Mutational analysis of a minibinder against a putative pterin-4-alpha-carbinolamine dehydratase

The target was a bacterial putative pterin-4-alpha-carbinolamine dehydratase.

Target sequence: MSDILDKNEIKENLDSLDGWIIKNNLLYKKFSFKTFMNAFSFMNIIADQSEKVDHHPKIINEYSTVEIELFTHSSSSITDKDFSLAKFIDNIYEEIFS

Starting binder sequence: SEDLREEAIEIIELVLNFFDKMRGAPVVRITTPPDEPNFPLKATLERDPDDPNKFRLEIKISFRDEDGNEEEFEFVEEGDDDD

Folding the sequences together gives this model.
């Protein structure tokens, strides 16, 4: 699968996600939880997947919120790797934490 | 009775395990609420901007006992992904 996505492909991938935006050329979403411990459990599930696929987001947690930024530095762009991980994150949030 | 040292060790181990899985990230930062009794910490994993194979990990945990005394525990690790 190509690492480089054109504008139509980016739009299609964004439309398949829930609430992600492109911010400063980064794929971005902020998640909210009832407690810090819920946020930490969420981040651990993301960490397990990130290690498995060898692709790691920037994660900023403050109290019960988690901001996630996805970008592929080796390609200097947003790629399929970023969208695949974003989809995984949406799925675990909807299934476990929503 | 509370054992602040034992609680700090347990929290550090949980955060270290999380950061170990996130070593490939450019930045990971955790900030808990000031009054979170089960997880009172600030922690950062960050890549060296001049050498992306190098990272620095810092965990700082602060507890306040019934007498108002504050104890602070700190863990710092620096590493290199080329190992």
């Amino acid at each position: 699968m190509s690492d480089i996505l054109d504008k139509n492909e980016i739009k299609e991938n964004l439309d398949s996600l829930d609430g992600w935006i492109i911010k400063n050329n980064l794929l971005y979403k902020k998640f909210s939880f009832k407690t810090f411990m819920n946020a930490f459990s969420f981040m651990n599930i993301i960490a397990d997947q990130s290690e498995k696929v060898d692709h790691h987001p920037k994660i900023i947690n403050e109290y019960s919120t988690v901001e996630i930024e996805l970008f592929t530095h080796s390609s200097s762009s947003i790629t399929d790797k970023d969208f695949s991980l974003a989809k995984f994150i949406d799925n675990i949030y909807e299934e476990i934490f929503s | 009775s509370e054992d602040l040292r034992e609680e700090a060790i347990e929290i550090i181990e949980l955060v270290l395990n999380f950061f170990d899985k996130m070593r490939g990230a450019p930045v990971v930062r955790i900030t808990t609420p000031p009054d979170e009794p089960n997880f009172p910490l600030k922690a950062t994993l960050e890549r060296d901007p001049d050498d992306p194979n190098k990272f620095r990990l810092e965990i700082k945990i602060s507890f306040r006992d019934e007498d108002g005394n504050e104890e602070e525990f700190e863990f710092v690790e620096e590493g290199d992904d080329d190992d």

All structures were computer models, and every effect on binding was predicted from them rather than measured.

The first round made the mutation I11L in the binder's first helix, where Ile11 had no steady contact with the target. The variant was predicted to bind about as tightly as the starting design, which remained the running best. Leu11 also made no lasting contact, so the exchange probably went unfelt at the interface.

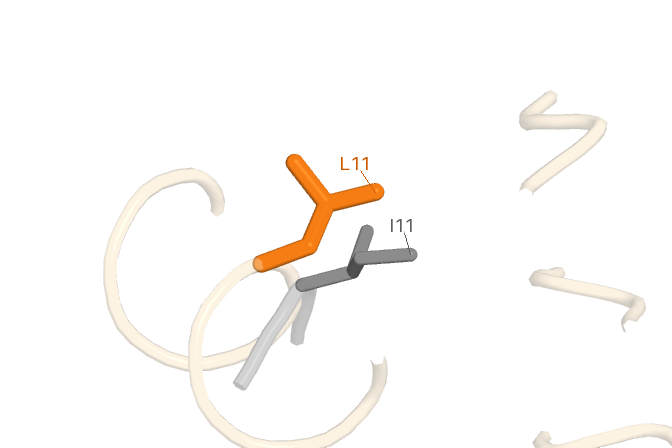
The I11L site, with no target residue near enough to draw; in the close-ups the old side chain is gray, the new one orange and target residues blue. Only one of the repeated predictions is pictured each time, with dashes for its possible hydrogen bonds; some don't hold up in repeat predictions, and the text doesn't count them.

Round two introduced V28M in the binder's first strand, where Val28 only grazed the target's Ile59. The modeled complex suggested much looser binding. Met28 did pack against Ile59, but the longer side chain may have crowded a strand whose backbone pairs with the target on either side of this position.

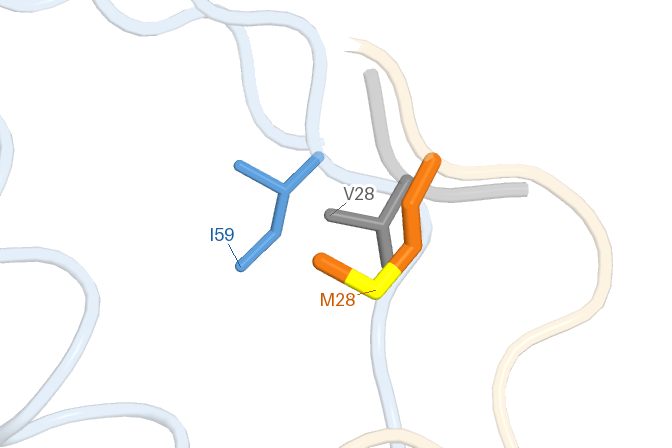
V28M beside the target's Ile59.

Round three replaced the same valine with an aromatic residue, V28F. Predicted affinity fell sharply. Phe28 also packed on the target's Ile59, so two larger hydrophobic residues had added contact and fared badly, suggesting that there was little room here.

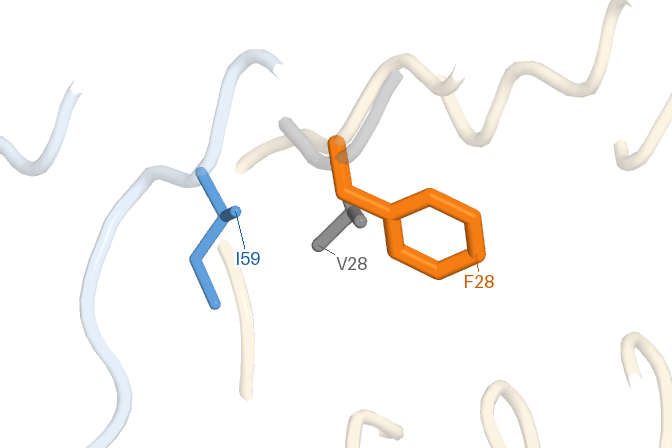
V28F beside the target's Ile59.

Round four combined V28H with R29H. The binder's Arg29 had formed backbone hydrogen bonds with the target's Ile59 and Asn61 and packed on Ile60. With both histidines installed, the design was expected to be a far inferior binder. It could not be placed on the target with confidence, so no new contacts could be read. Bulk at position 28 may again have mattered, but the two mutations could not be separated.

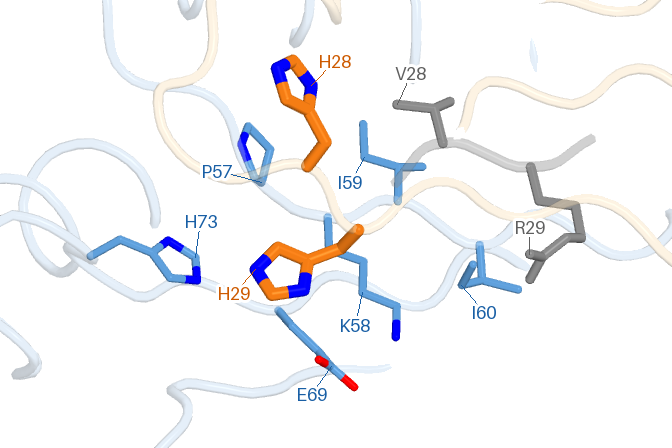
V28H and R29H laid onto the earlier design's pose, near target residues including Lys58, Ile59 and Ile60.

Round five paired two loop mutations, A25Y and P33W. The binder's Ala25 lay at the margin of the target's His56 and Pro57, while Pro33 packed on its Tyr63. The pair left the predicted hold much looser. Tyr25 only brushed the target, and Trp33 found no steady partner. The binder's Asp35 reached Tyr63, but Pro26 and Pro34 lost their packing and Arg29 came near the like-charged target Lys58. The large rings seem to have unsettled the loops, although neither could be blamed individually.

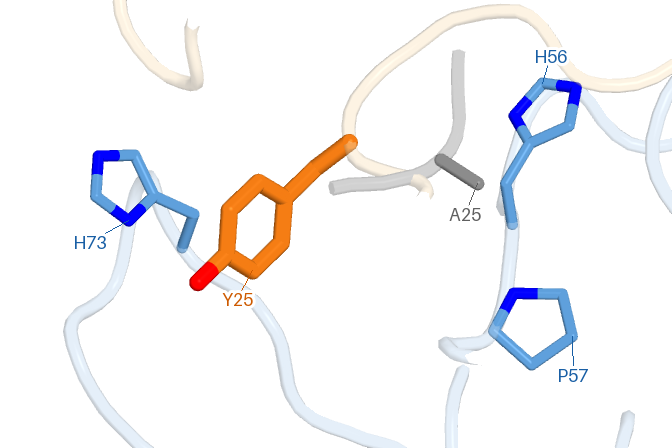
A25Y near the target's His56, Pro57 and His73.

In round six, P26D changed a binder loop residue that packed on the target's Lys58. Computed binding was about the same, and the mutation was not kept. Asp26 packed on and hydrogen-bonded to the target's His73 instead, while the binder's Pro34 left Tyr63. The gains and losses plausibly cancelled.

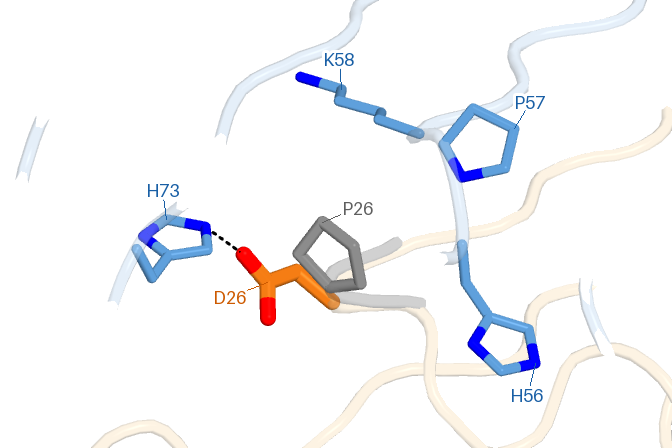
P26D with the target's His56, Pro57, Lys58 and His73.

Round seven made I30Q and T32M in the first strand. The binder's Ile30 packed on the target's Phe36, Phe40 and Asn61, and Thr32 on Phe36. Following these mutations, the binder was predicted to bind far less tightly. Its position on the target became uncertain. A polar amide would be poorly suited to these aromatic rings, but methionine might also have contributed.

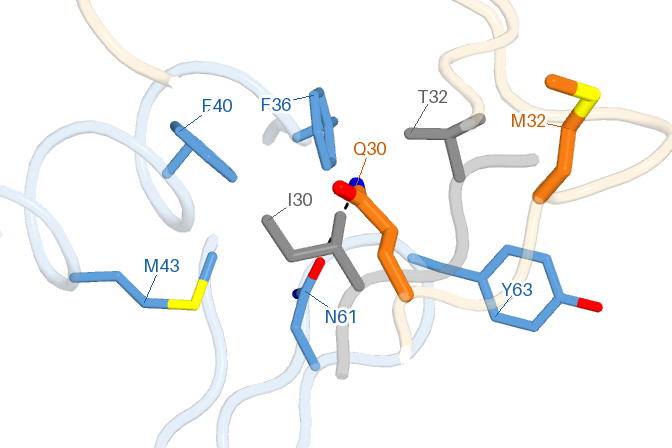
I30Q and T32M with the target's Phe36, Phe40, Met43, Asn61 and Tyr63.

Round eight tested K21V in the first helix. The binder's Lys21 packed on the target's Ala47 and Asp48, formed a salt bridge with Asp48, and made a backbone hydrogen bond to His56. The model suggested that the mutation loosened binding. Val21 kept the backbone bond and packed on Ala47 and Glu51, and the binder's Pro33 gained contact with the target's Phe36. The salt bridge was gone, however, which was the likely cost of a short, uncharged residue facing an acidic patch.

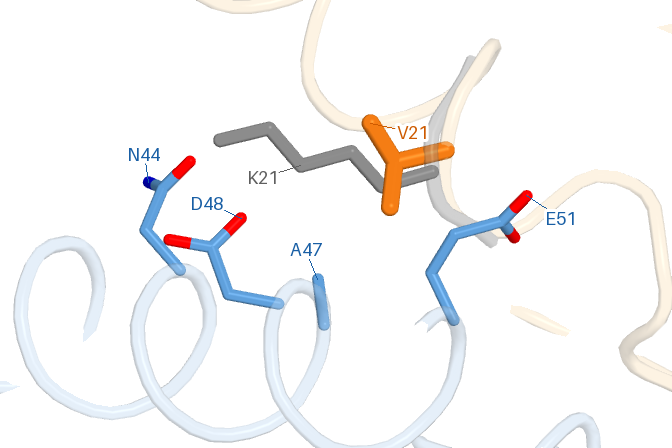
K21V opposite the target's Asn44, Ala47, Asp48 and Glu51.

Round nine combined F18M and G24K. The binder's helical Phe18 lay against the target's Phe40, Met43, Asn44 and Ala47, and the loop residue Gly24 scarcely reached His56. Predicted affinity was essentially flat, and neither mutation was retained. Met18 kept its hydrophobic packing except at Ala47, while Lys24 packed on His56 and formed a salt bridge with the target's Asp54. Either both were tolerated or one offset the other.

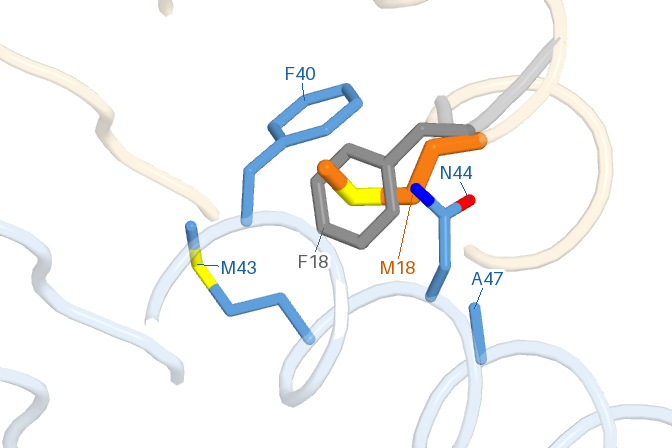
F18M against the target's Phe40, Met43, Asn44 and Ala47.

Round ten made R29K, at the binder strand residue that bonded to the target's Ile59 and Asn61 and rested on Ile60. The variant was expected to be an equivalent binder and was set aside. Lys29 preserved all these contacts, probably because the hydrogen bonds came from the backbone and either long side chain could cover Ile60.

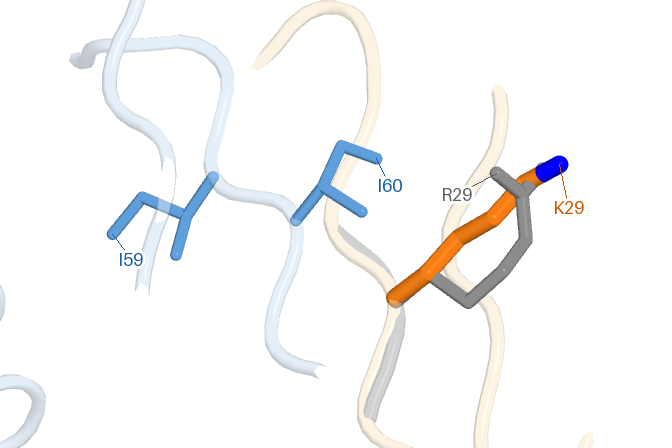
R29K beside the target's Ile59 and Ile60.

Round eleven joined G24K to I30Y, changing the glycine near the target's His56 and the isoleucine on its Phe36, Phe40 and Asn61. The modeled hold was much looser than that of the running best. Lys24 again engaged Asp54 and His56, but Tyr30 lost the isoleucine's packing and merely skimmed Ile60. The binder's Leu41 reached the target's Phe36, while Pro26 left Lys58 and Thr31 lost its backbone bond to Tyr63. Since G24K had appeared in a neutral variant, an ill-fitting tyrosine was the likelier cause, though it was not tested alone.

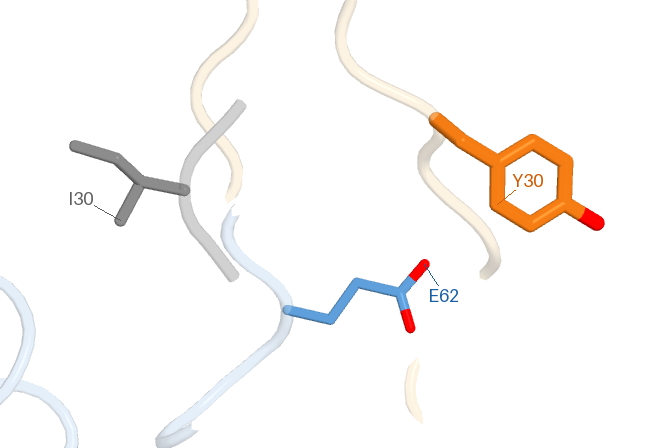
I30Y near the target's Glu62, with the old binder laid onto the new pose.

Round twelve made K21R, replacing the binder lysine that paired with the target's Asp48. Predicted binding was stronger, and this variant became the running best. Arg21 kept the salt bridge, the Ala47 packing and the backbone bond to His56. It added packing on Glu51 and hydrogen bonds to both the side chain and backbone of Asn44. The guanidinium group can donate several hydrogen bonds at once, which probably let it use more of this polar patch than lysine could.

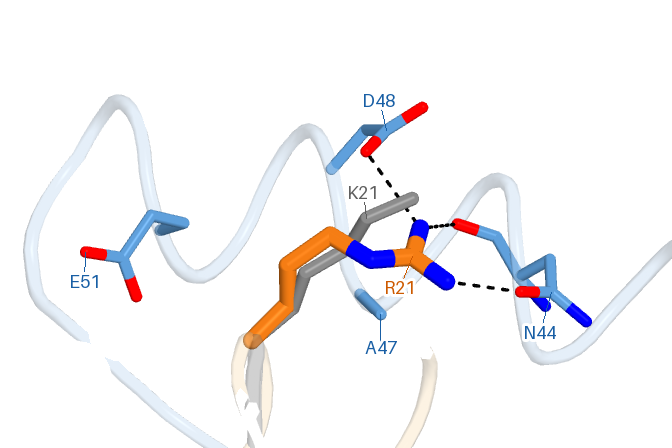
K21R opposite the target's Asn44, Ala47, Asp48 and Glu51.

Round thirteen applied R21H and M22V to that design, altering the new arginine and the neighboring Met22, which packed on the target's Ala47, His56, Pro57 and Ile59. The binder was predicted to bind far less tightly. Both new residues touched only Ala47, and a new backbone bond from the binder's Thr31 to the target's Asn61 did not compensate. The shorter side chains had given up a polar network and a broad packing contact together, so the share of each was unknown.

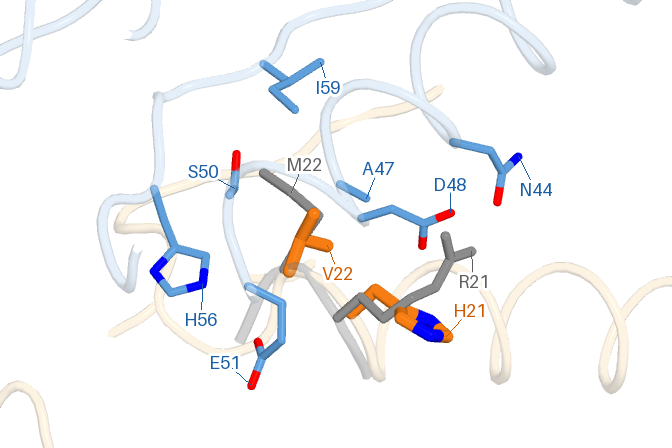
R21H and M22V with target residues including Asn44, Ala47, Asp48, His56 and Ile59.

Round fourteen reversed a loop charge with E36K, where the binder's Glu36 had no steady target contact. The modeled complex suggested no real change in binding, and the running best stood. The binder's Lys36 and Thr32 now packed on the target's Tyr63, but its Phe39 left the target's Phe36 and Met37, apparently an even trade.

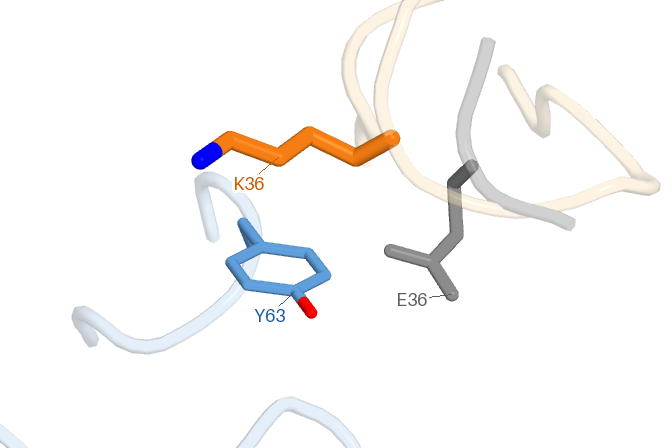
E36K beside the target's Tyr63.

Round fifteen tried E36K together with T32V, at the binder threonine that lay on the target's Phe36. Predicted affinity rose, and both mutations were carried forward. Val32 still packed on Phe36, and Lys36 on the target's Tyr63. The binder's Asn38 picked up contact with Phe36 and Thr31 with Glu62, while Pro33 and Phe39 lost their contacts. Because E36K alone had been neutral, the gain pointed to T32V, at least alongside the lysine. Replacing a hydroxyl with a methyl group likely suited the aromatic surface while preserving the branched shape that strands favor.

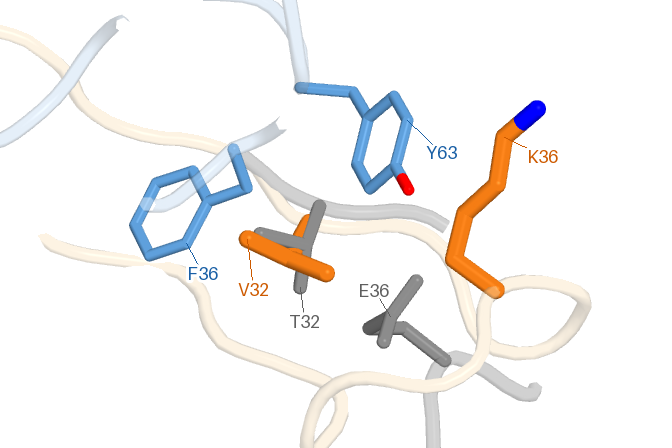
T32V and E36K with the target's Phe36 and Tyr63.

Round sixteen combined L14R and V27L. The binder's helical Leu14 packed on the target's Phe40, and the strand residue Val27 packed on Lys58 and made a backbone bond with Ile59. The result was expected to be a comparable binder and was not adopted. Arg14 still lay on Phe40, perhaps through its aliphatic stem, and Leu27 added contact with Ile60. The binder's Pro26 reached the target's His73 while Thr31 left Glu62, changes that seemed to bring no net benefit.

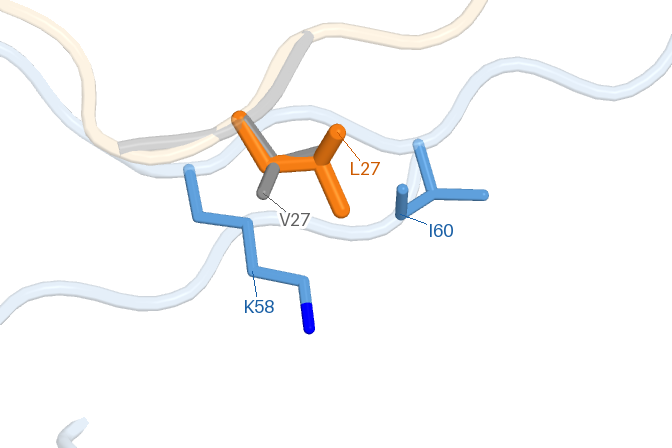
V27L beside the target's Lys58 and Ile60.

Round seventeen made I30Q alone, at a point when the binder's Ile30 packed on the target's Phe36, Phe40, Met43 and Asn61. It left the predicted hold much looser. Gln30 hydrogen-bonded to and packed on Asn61 but lost all three hydrophobic partners, and the binder's Thr31 left the target's Glu62. The new polar bond was apparently a poor substitute for filling this greasy site, consistent with round seven.

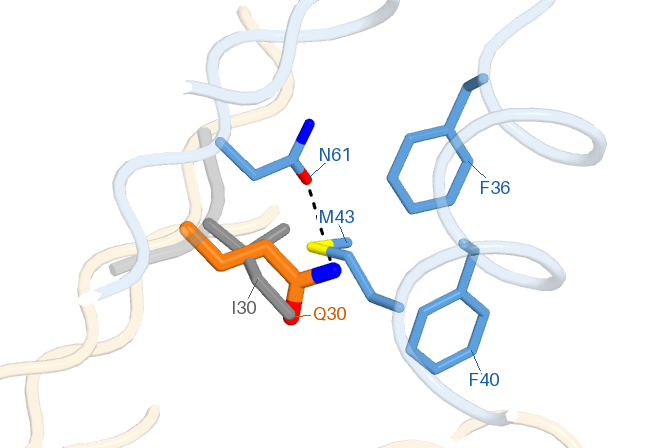
I30Q with the target's Phe36, Phe40, Met43 and Asn61.

Round eighteen made L57I in the binder's third strand, where Leu57 had no steady target contact. Computed binding was about the same, and the mutation was dropped. Ile57 likewise stayed clear of the target, which probably explained the indifference.

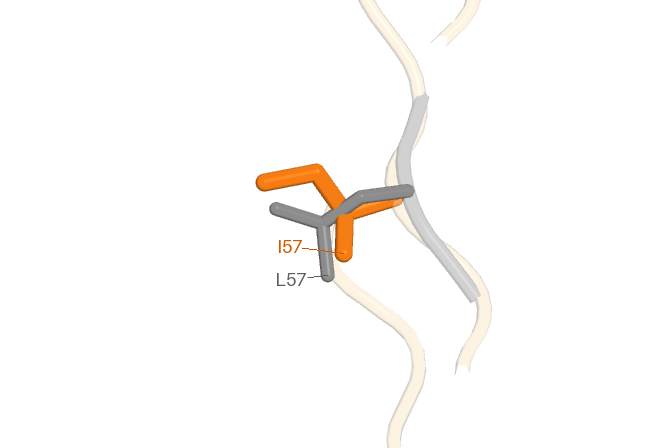
The L57I site, with no target residue near enough to draw.

The best design overall was therefore that of round fifteen, carrying K21R, T32V and E36K. It had a confidently modeled interface and was predicted to bind far better than the starting design.

Final binder sequence: SEDLREEAIEIIELVLNFFDRMRGAPVVRITVPPDKPNFPLKATLERDPDDPNKFRLEIKISFRDEDGNEEEFEFVEEGDDDD

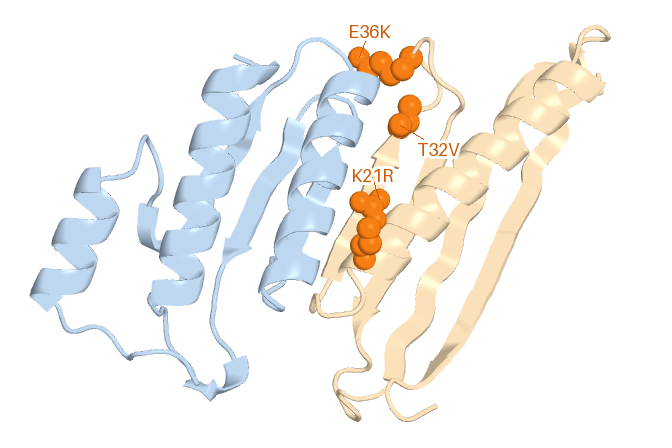
The whole final complex, with the target pale blue, the binder pale orange and the side chains that differ from the start as orange spheres.

Taken together, the predictions favored a binder that paired its strand with the target's Ile59, Asn61 and Tyr63 through the backbone of positions 27, 29 and 31. Against the hydrophobic patch of the target's Phe36, Phe40 and Met43, they favored branched nonpolar side chains, isoleucine at binder position 30 and valine at 32. From the helix, they favored arginine at 21 to reach the target's Asn44 and Asp48, flanked by broad hydrophobic packing from Phe18 and Met22. They disfavored larger residues at 28, glutamine and probably tyrosine at 30, and short or uncharged residues at 21. Large aromatics placed together at 25 and 33 also fared poorly, and added contacts at the edges of the interface did not by themselves improve predicted binding.